Client: The target is a response regulator receiver protein from Cytophagales, possibly just one domain of it. The binder is a nanobody, numbered sequentially along its chain.

Target: MADDTRSIWLVDDDEDDLHLIQAAFFRAAPDLAIKALQDGDEVLAQLLSSPELPSLIMLDLNMTRTGGFQVLEAVRSDERYRQLPIVVLTTSTNPADQSRSKSLGASDFYSKPDHFDALTQLCKQLVRHWLSKQVD

Starting nanobody: QVQLAETGGGLVQPGGARTLSCAASESVSKIYVMGWYRQAPGKPRELVAEITLGGKTYYGDSLKGRFTISRDNAANTVNLQMNNLAPEDTALYYCNAIGQENGIFKLYWGQGTQVTVSS

Predicted structure:
């Protein structure tokens, strides 16, 4: 059941980063529906209660209550979400974090770009790759 | 109607300098990114410089360190200091901002201010 309105969930406990990532996606795809979650604990509960899956989850690793690795592991342990695209977007540049994210089932891994234009270009790339196969 | 107001354009001699200024109206509650784009006749609009609320800056590749962007968050203004101007810098310069009104993200464009470098 394809929906004409695509959604992305952003999961990051840093309010400033959430606002900038939302602004970058808005520049890249202004009609995109975005749901921002500041608490990793909310992700699985929101998936279980949602009538429709997001097209993509953008997941930060460094969150204080429930870290991104825990979120990734929890979501992937449920067969309903095995194919759900989850891309890590985090401040970490540590290759070990990238490797662990992949082993836990992340679809891709990016370090947060250091300026807004680069963040916008990344968002355009993500929209093309994960969302553009759906008809508007 | 007009939510961004540009000033500072005009005619300048090669090697000269100009400061462009842009002010956002008070109705724009929070501005996350402000910046400048330019469009020369017959060319696509290109990013000149942008600055985030936190002060991080980015400059287009063709500027070669000649331009400096700054913002005053309390006044919701952004400035572009342009030095060593050349004829290829002749363009209509647009102020741009991404912010929120009543929790809704909006993209704002100014009407543009012309900078003309004589040759």

Where is the site?

Consultant: It spans the target's helical stretch from E15 to R27, loop residues D14, D114 and H115, and helical F116 and D117. All structures and outcomes here are computed, and none comes from an assay.

Client: How do G54→K in the nanobody's CDR2, with F105→Y and L107→E in CDR3, affect binding?

Consultant: Very positively, the prediction says. K54 reaches target D16, where glycine had no steady contact. Y105 keeps the packing on target Q22, A23 and F26 and adds hydrogen bonds to H19 and Q22. E107 trades target F26 for a salt bridge to R27, replacing binder E50's. Any of these may contribute, and this mutant becomes the current lead.

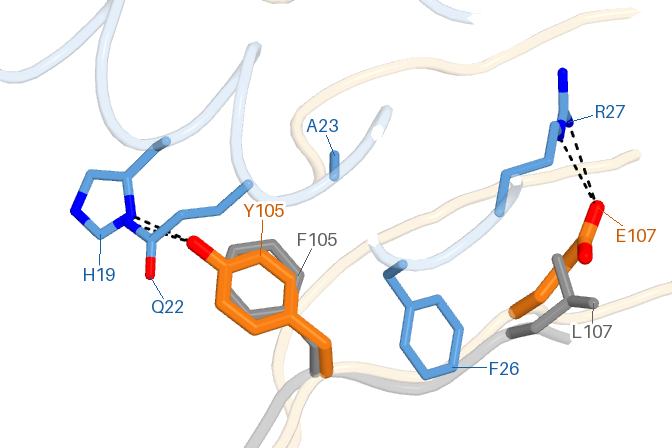
F105→Y and L107→E beside target H19, Q22 and R27, with old side chains gray, new ones orange and target residues blue. In every panel, a dashed line is a polar contact in that particular model; the discussion ignores those that don't recur across predictions.

Client: Is the mutant with V33→Q in CDR1, T52→L in CDR2 and Y105→V worse than the current lead?

Consultant: Yes, it is predicted to be far worse. Q33 still touches target F116, but L52 loses threonine's contact with L20. V105 only packs on target H19, giving up both hydrogen bonds and the ring's broad coverage.

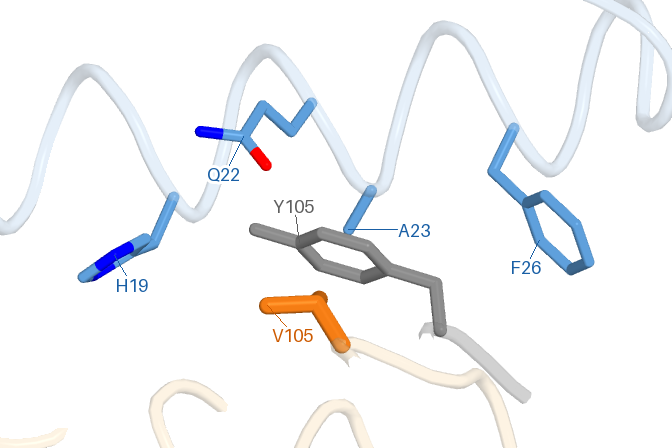
Y105→V beside target H19, Q22, A23 and F26.

Client: How do V33→D and, in CDR2, Y58→L alter the interaction?

Consultant: It is greatly diminished in the model, with no reliable pose. V33 packed on target F116, and Y58 on H115 and D117. A carboxylate may suit that phenyl ring poorly.

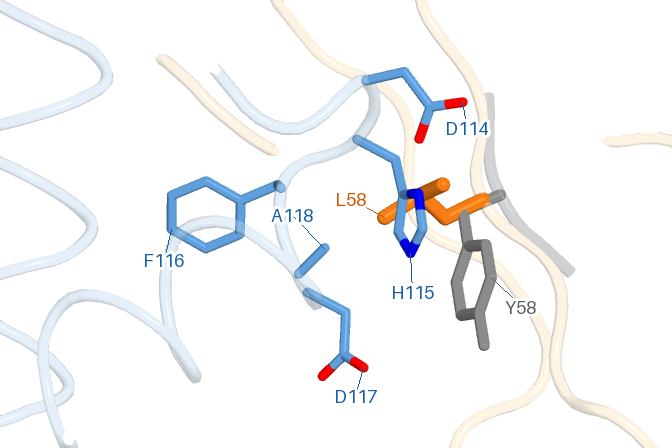
Y58→L, overlaid on the earlier design's pose, near target H115 and D117.

Client: With Y105→Q and neighbouring K106→I, does it bind more or less avidly?

Consultant: Much less avidly, by prediction. Q105 keeps only the contact with target F26, while either residue at 106 merely grazes it. That suggests the missing tyrosine is the main cost.

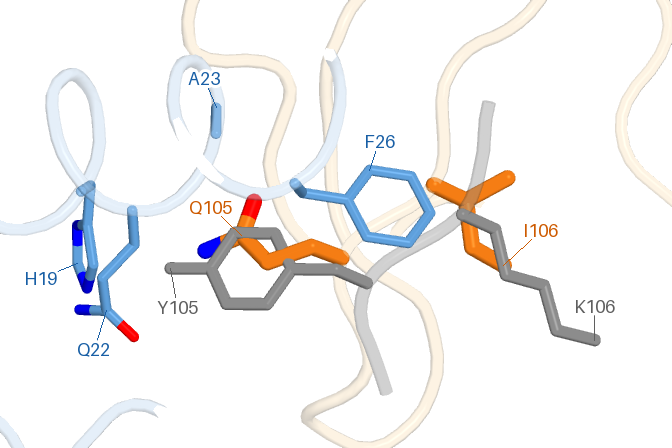
Y105→Q and K106→I near target H19, Q22 and F26.

Client: Evaluate Y32→R in CDR1, together with Y105→G and E107→Q.

Consultant: Predicted affinity falls sharply, and the pose is uncertain. Both tyrosines hydrogen-bonded to target H19, and E107 paired with R27. Glycine has no side chain and glutamine no charge, so several anchors probably go at once.

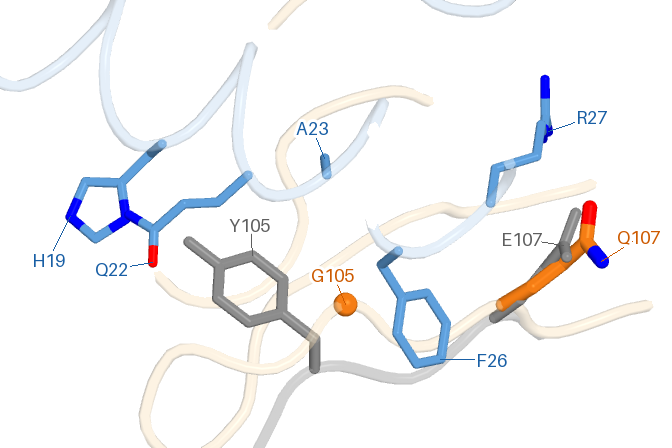
Y105→G and E107→Q, overlaid on the earlier design's pose, near target H19, Q22 and R27.

Client: True or false: Y32→N, with L53→S and K54→Y in CDR2, strengthens binding.

Consultant: False; modelled binding is far weaker. N32 only brushes target H19, which tyrosine packed on and hydrogen-bonded, and binder Y105 loses its bond there too. Y54 still touches target D16 but cannot complement its charge. Position 53 has no steady contact either way.

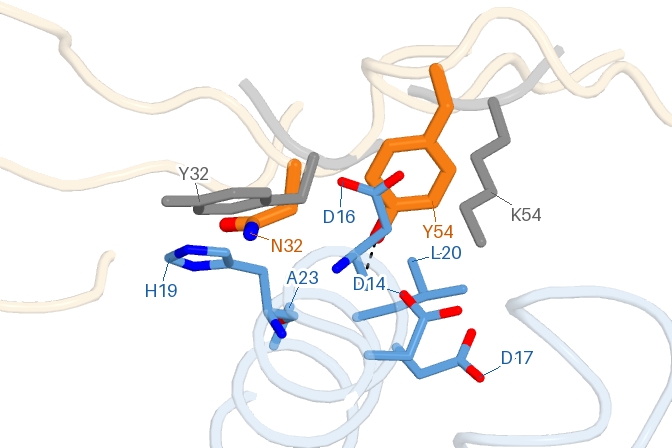
Y32→N and K54→Y near target D16, H19 and L20.

Client: What is the impact of T57→V in CDR2 with Y105→R?

Consultant: Most likely strongly negative. V57 loses a faint contact with target H115. R105 still bonds to target Q22 and touches F26 but leaves H19 and A23, and binder Y32's bond to H19 disappears. A flexible arginine seems a poor substitute for the ring.

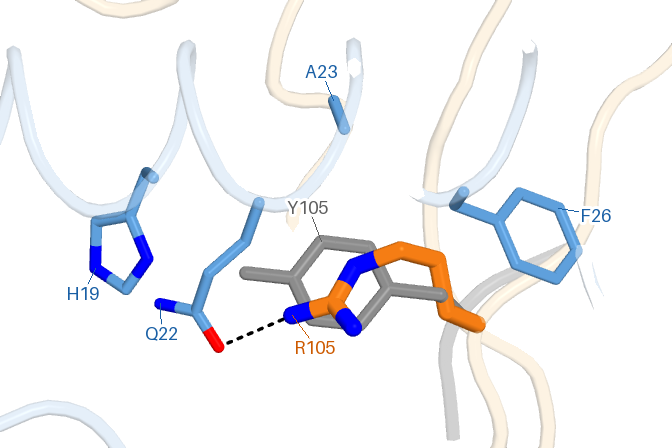
Y105→R beside target H19, Q22, A23 and F26.

Client: Is the mutant with Y32→D, Y58→F and, in CDR3, I98→N worse?

Consultant: Yes, far worse in the prediction, with no trustworthy pose. I98 lay against target A23, R27 and F116, a largely nonpolar patch that asparagine may fit badly. The rings at 32 and 58, which met target H19 and H115, change too, so the cause is unresolved.

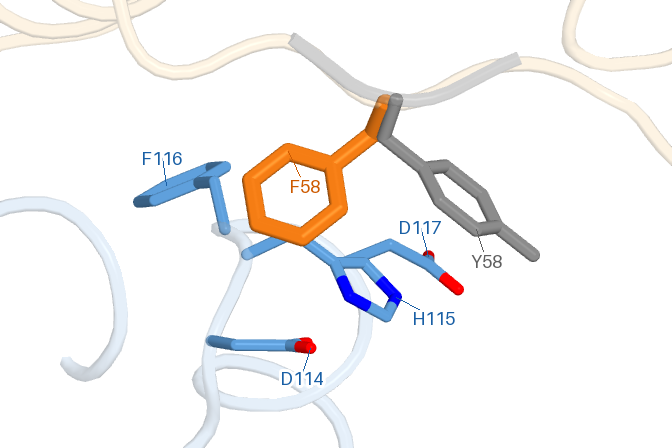
Y58→F, overlaid on the earlier design's pose, near target H115 and D117.

Client: How do K30→R in CDR1 and Y58→N alter the interaction?

Consultant: It is enhanced, according to the model. N58 gives up packing on target D117 but stays on H115 and adds a hydrogen bond to it. Neither residue at 30 has a steady contact, so that bond is the likelier explanation. This becomes the current lead.

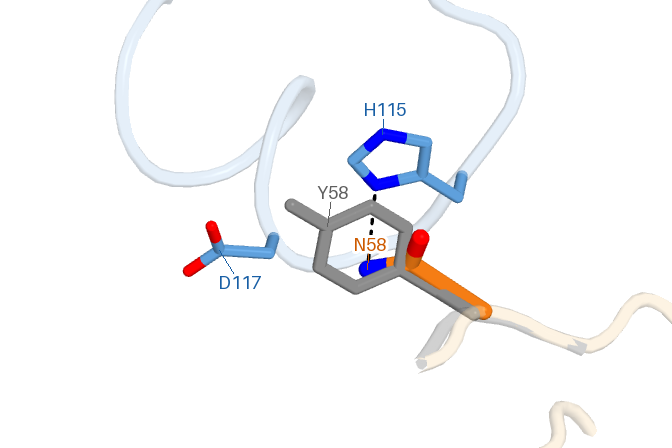
Y58→N beside target H115 and D117.

Client: More or less avid with K106→I and E107→I?

Consultant: Far less, as computed, and no dependable pose emerges. K106 only skimmed target F26, whereas E107 formed a salt bridge with R27. Isoleucine cannot make that bridge, which plausibly explains the drop.

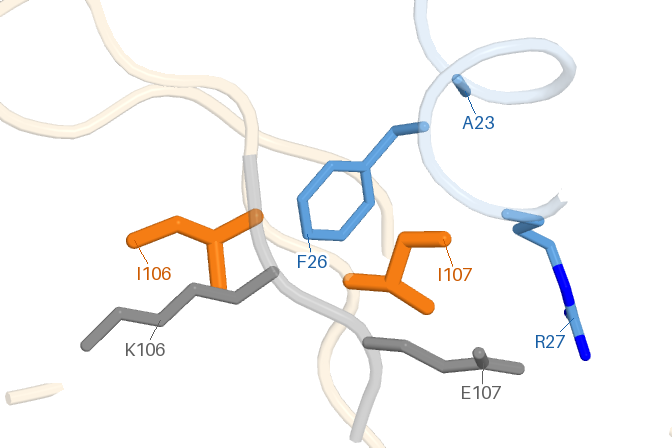
K106→I and E107→I near target A23, F26 and R27.

Client: Evaluate Y32→F with K54→R.

Consultant: There is no discernible effect on predicted affinity. F32 packs on target H19 without the hydrogen bond, and binder R30 supplies one. In the current lead, K54 forms salt bridges with target D14 and D17; R54 pairs with D14 and D16. Ring and charge both survive, and the lead stays.

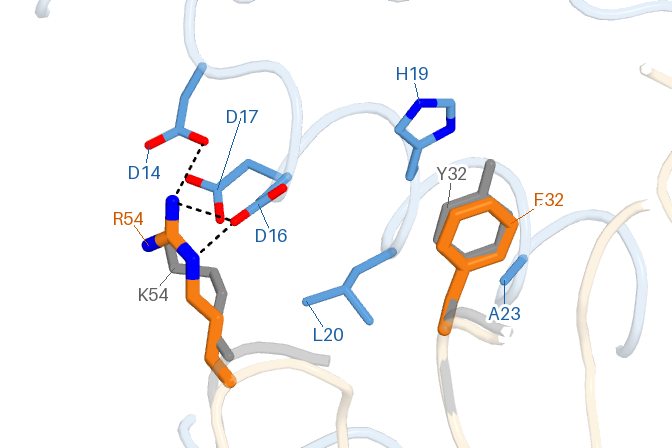
Y32→F and K54→R near target D14, D16, D17 and H19.

Client: True or false: V33→E, I98→W and, in CDR2, E50→H strengthen binding.

Consultant: False; binding is expected to be much weaker, and the pose is unreliable. All three original residues packed on target F116, and E50 hydrogen-bonded to the backbone of F116 and D117. Added charge and bulk may disrupt this snug cluster.

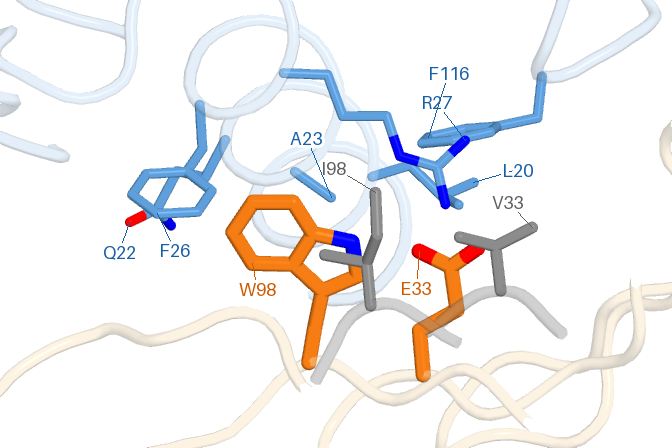
V33→E and I98→W near target A23, R27 and F116.

Client: What is the impact of N58→Y with Q100→R in CDR3?

Consultant: Negative, most likely. R100 packs on target H19, which glutamine hardly reached. Y58 stays against target H115 but loses the hydrogen bond, again suggesting that asparagine suits this spot better.

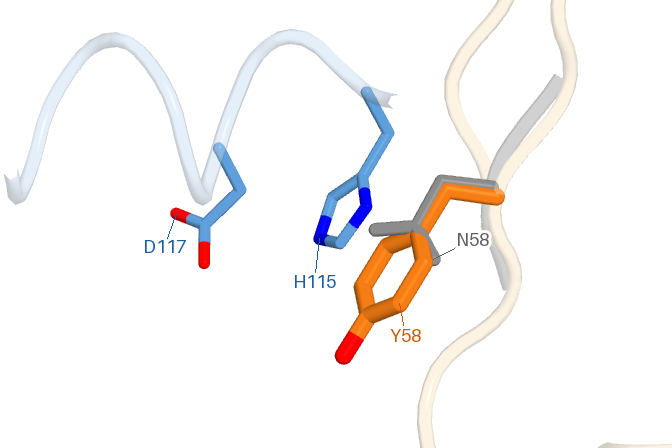
N58→Y beside target H115 and D117.

Client: Is the mutant with L53→I and K56→T, both in CDR2, worse?

Consultant: No, it is predicted to be better. I53 packs on target D16, which leucine only grazed. T56 rests on target H115, whereas lysine lay on D114, and binder K54 gains L20. The branched side chains may seat the loop more closely. This is now the current lead.

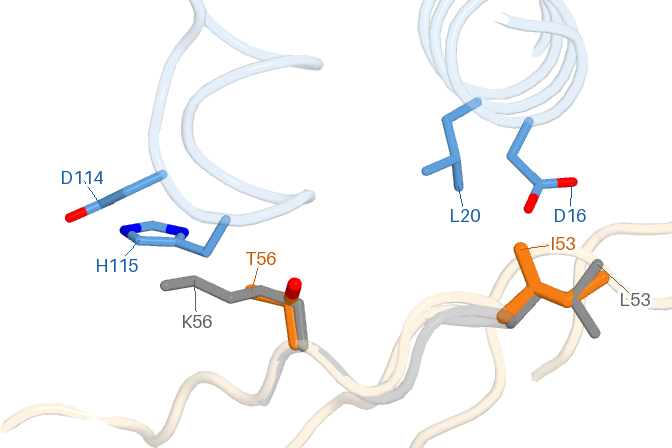
L53→I and K56→T near target D16, L20, D114 and H115.

Client: How does Y32→F, with I104→E and K106→R in CDR3, alter the interaction?

Consultant: The modelled interaction is essentially unaltered, so the lead stands. F32 again keeps the packing on target H19 without the hydrogen bond, suggesting the hydroxyl is dispensable. Position 104 has no steady contact, and 106 still only brushes target F26.

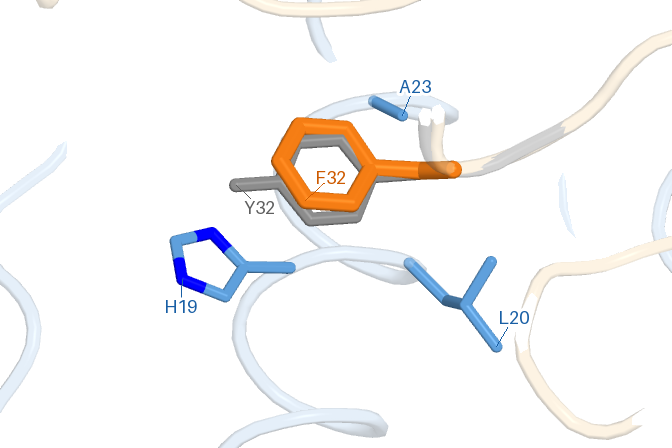
Y32→F beside target H19, L20 and A23.

Client: More or less avid with N58→Q and Y105→T?

Consultant: Much less avid, the model indicates. Q58 preserves the bond to target H115, but T105 retains only F26, which points to the lost tyrosine. Binder Y32 and E50 also lose hydrogen bonds, although E50 regains its salt bridge with target R27.

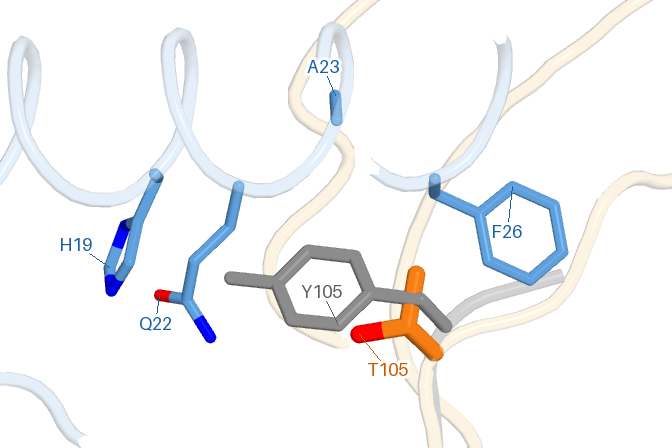
Y105→T beside target H19, Q22, A23 and F26.

Client: Evaluate V28→I in CDR1, with Y32→F and K54→R.

Consultant: Predicted affinity is about the same, and the lead is kept. Position 28 makes no steady contact either way. F32 stays on target H19, with binder R30 taking over the hydrogen bond. R54 keeps the salt bridges to target D14 and D17 but leaves L20.

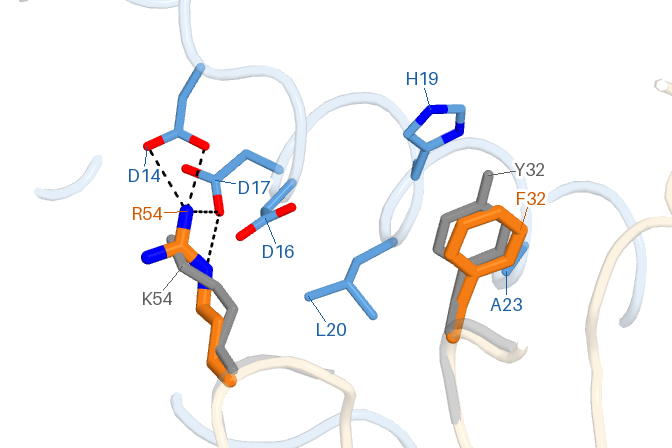
Y32→F and K54→R near target D14, D17, H19 and L20.

Client: Which design is best overall?

Consultant: The one carrying K30→R, L53→I, G54→K, K56→T, Y58→N, F105→Y and L107→E. It is predicted to bind far better than the start, with a confidently modelled interface.

Final nanobody: QVQLAETGGGLVQPGGARTLSCAASESVSRIYVMGWYRQAPGKPRELVAEITIKGTTNYGDSLKGRFTISRDNAANTVNLQMNNLAPEDTALYYCNAIGQENGIYKEYWGQGTQVTVSS

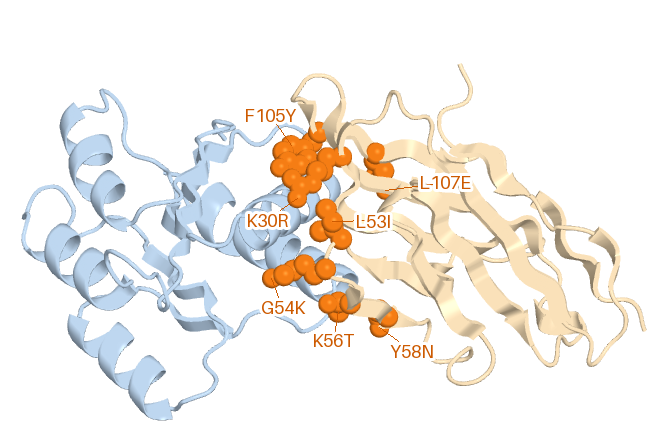
The final complex, with the target pale blue, the binder pale orange and side chains that differ from the start as orange spheres.

Client: What does this target want from a binder?

Consultant: The predictions favor tyrosine at binder 105, spanning target H19, Q22, A23 and F26, and an aromatic ring at 32 against H19. They favor complementary charges: lysine or arginine at 54 for the target's aspartates, and glutamate at 107 for R27. Around target F116, they favor keeping the nonpolar V33 and I98, plus E50 for its backbone bonds. Binder T52 covers target L20, I53 meets D16, and the small polar T56 and N58 suit H115.

Avoid losing the ring at 32 or 105, removing the charge at 54 or 107, or putting acidic or bulky residues into the cluster on target F116. Every mutant changes several positions, so each of these preferences is an inference.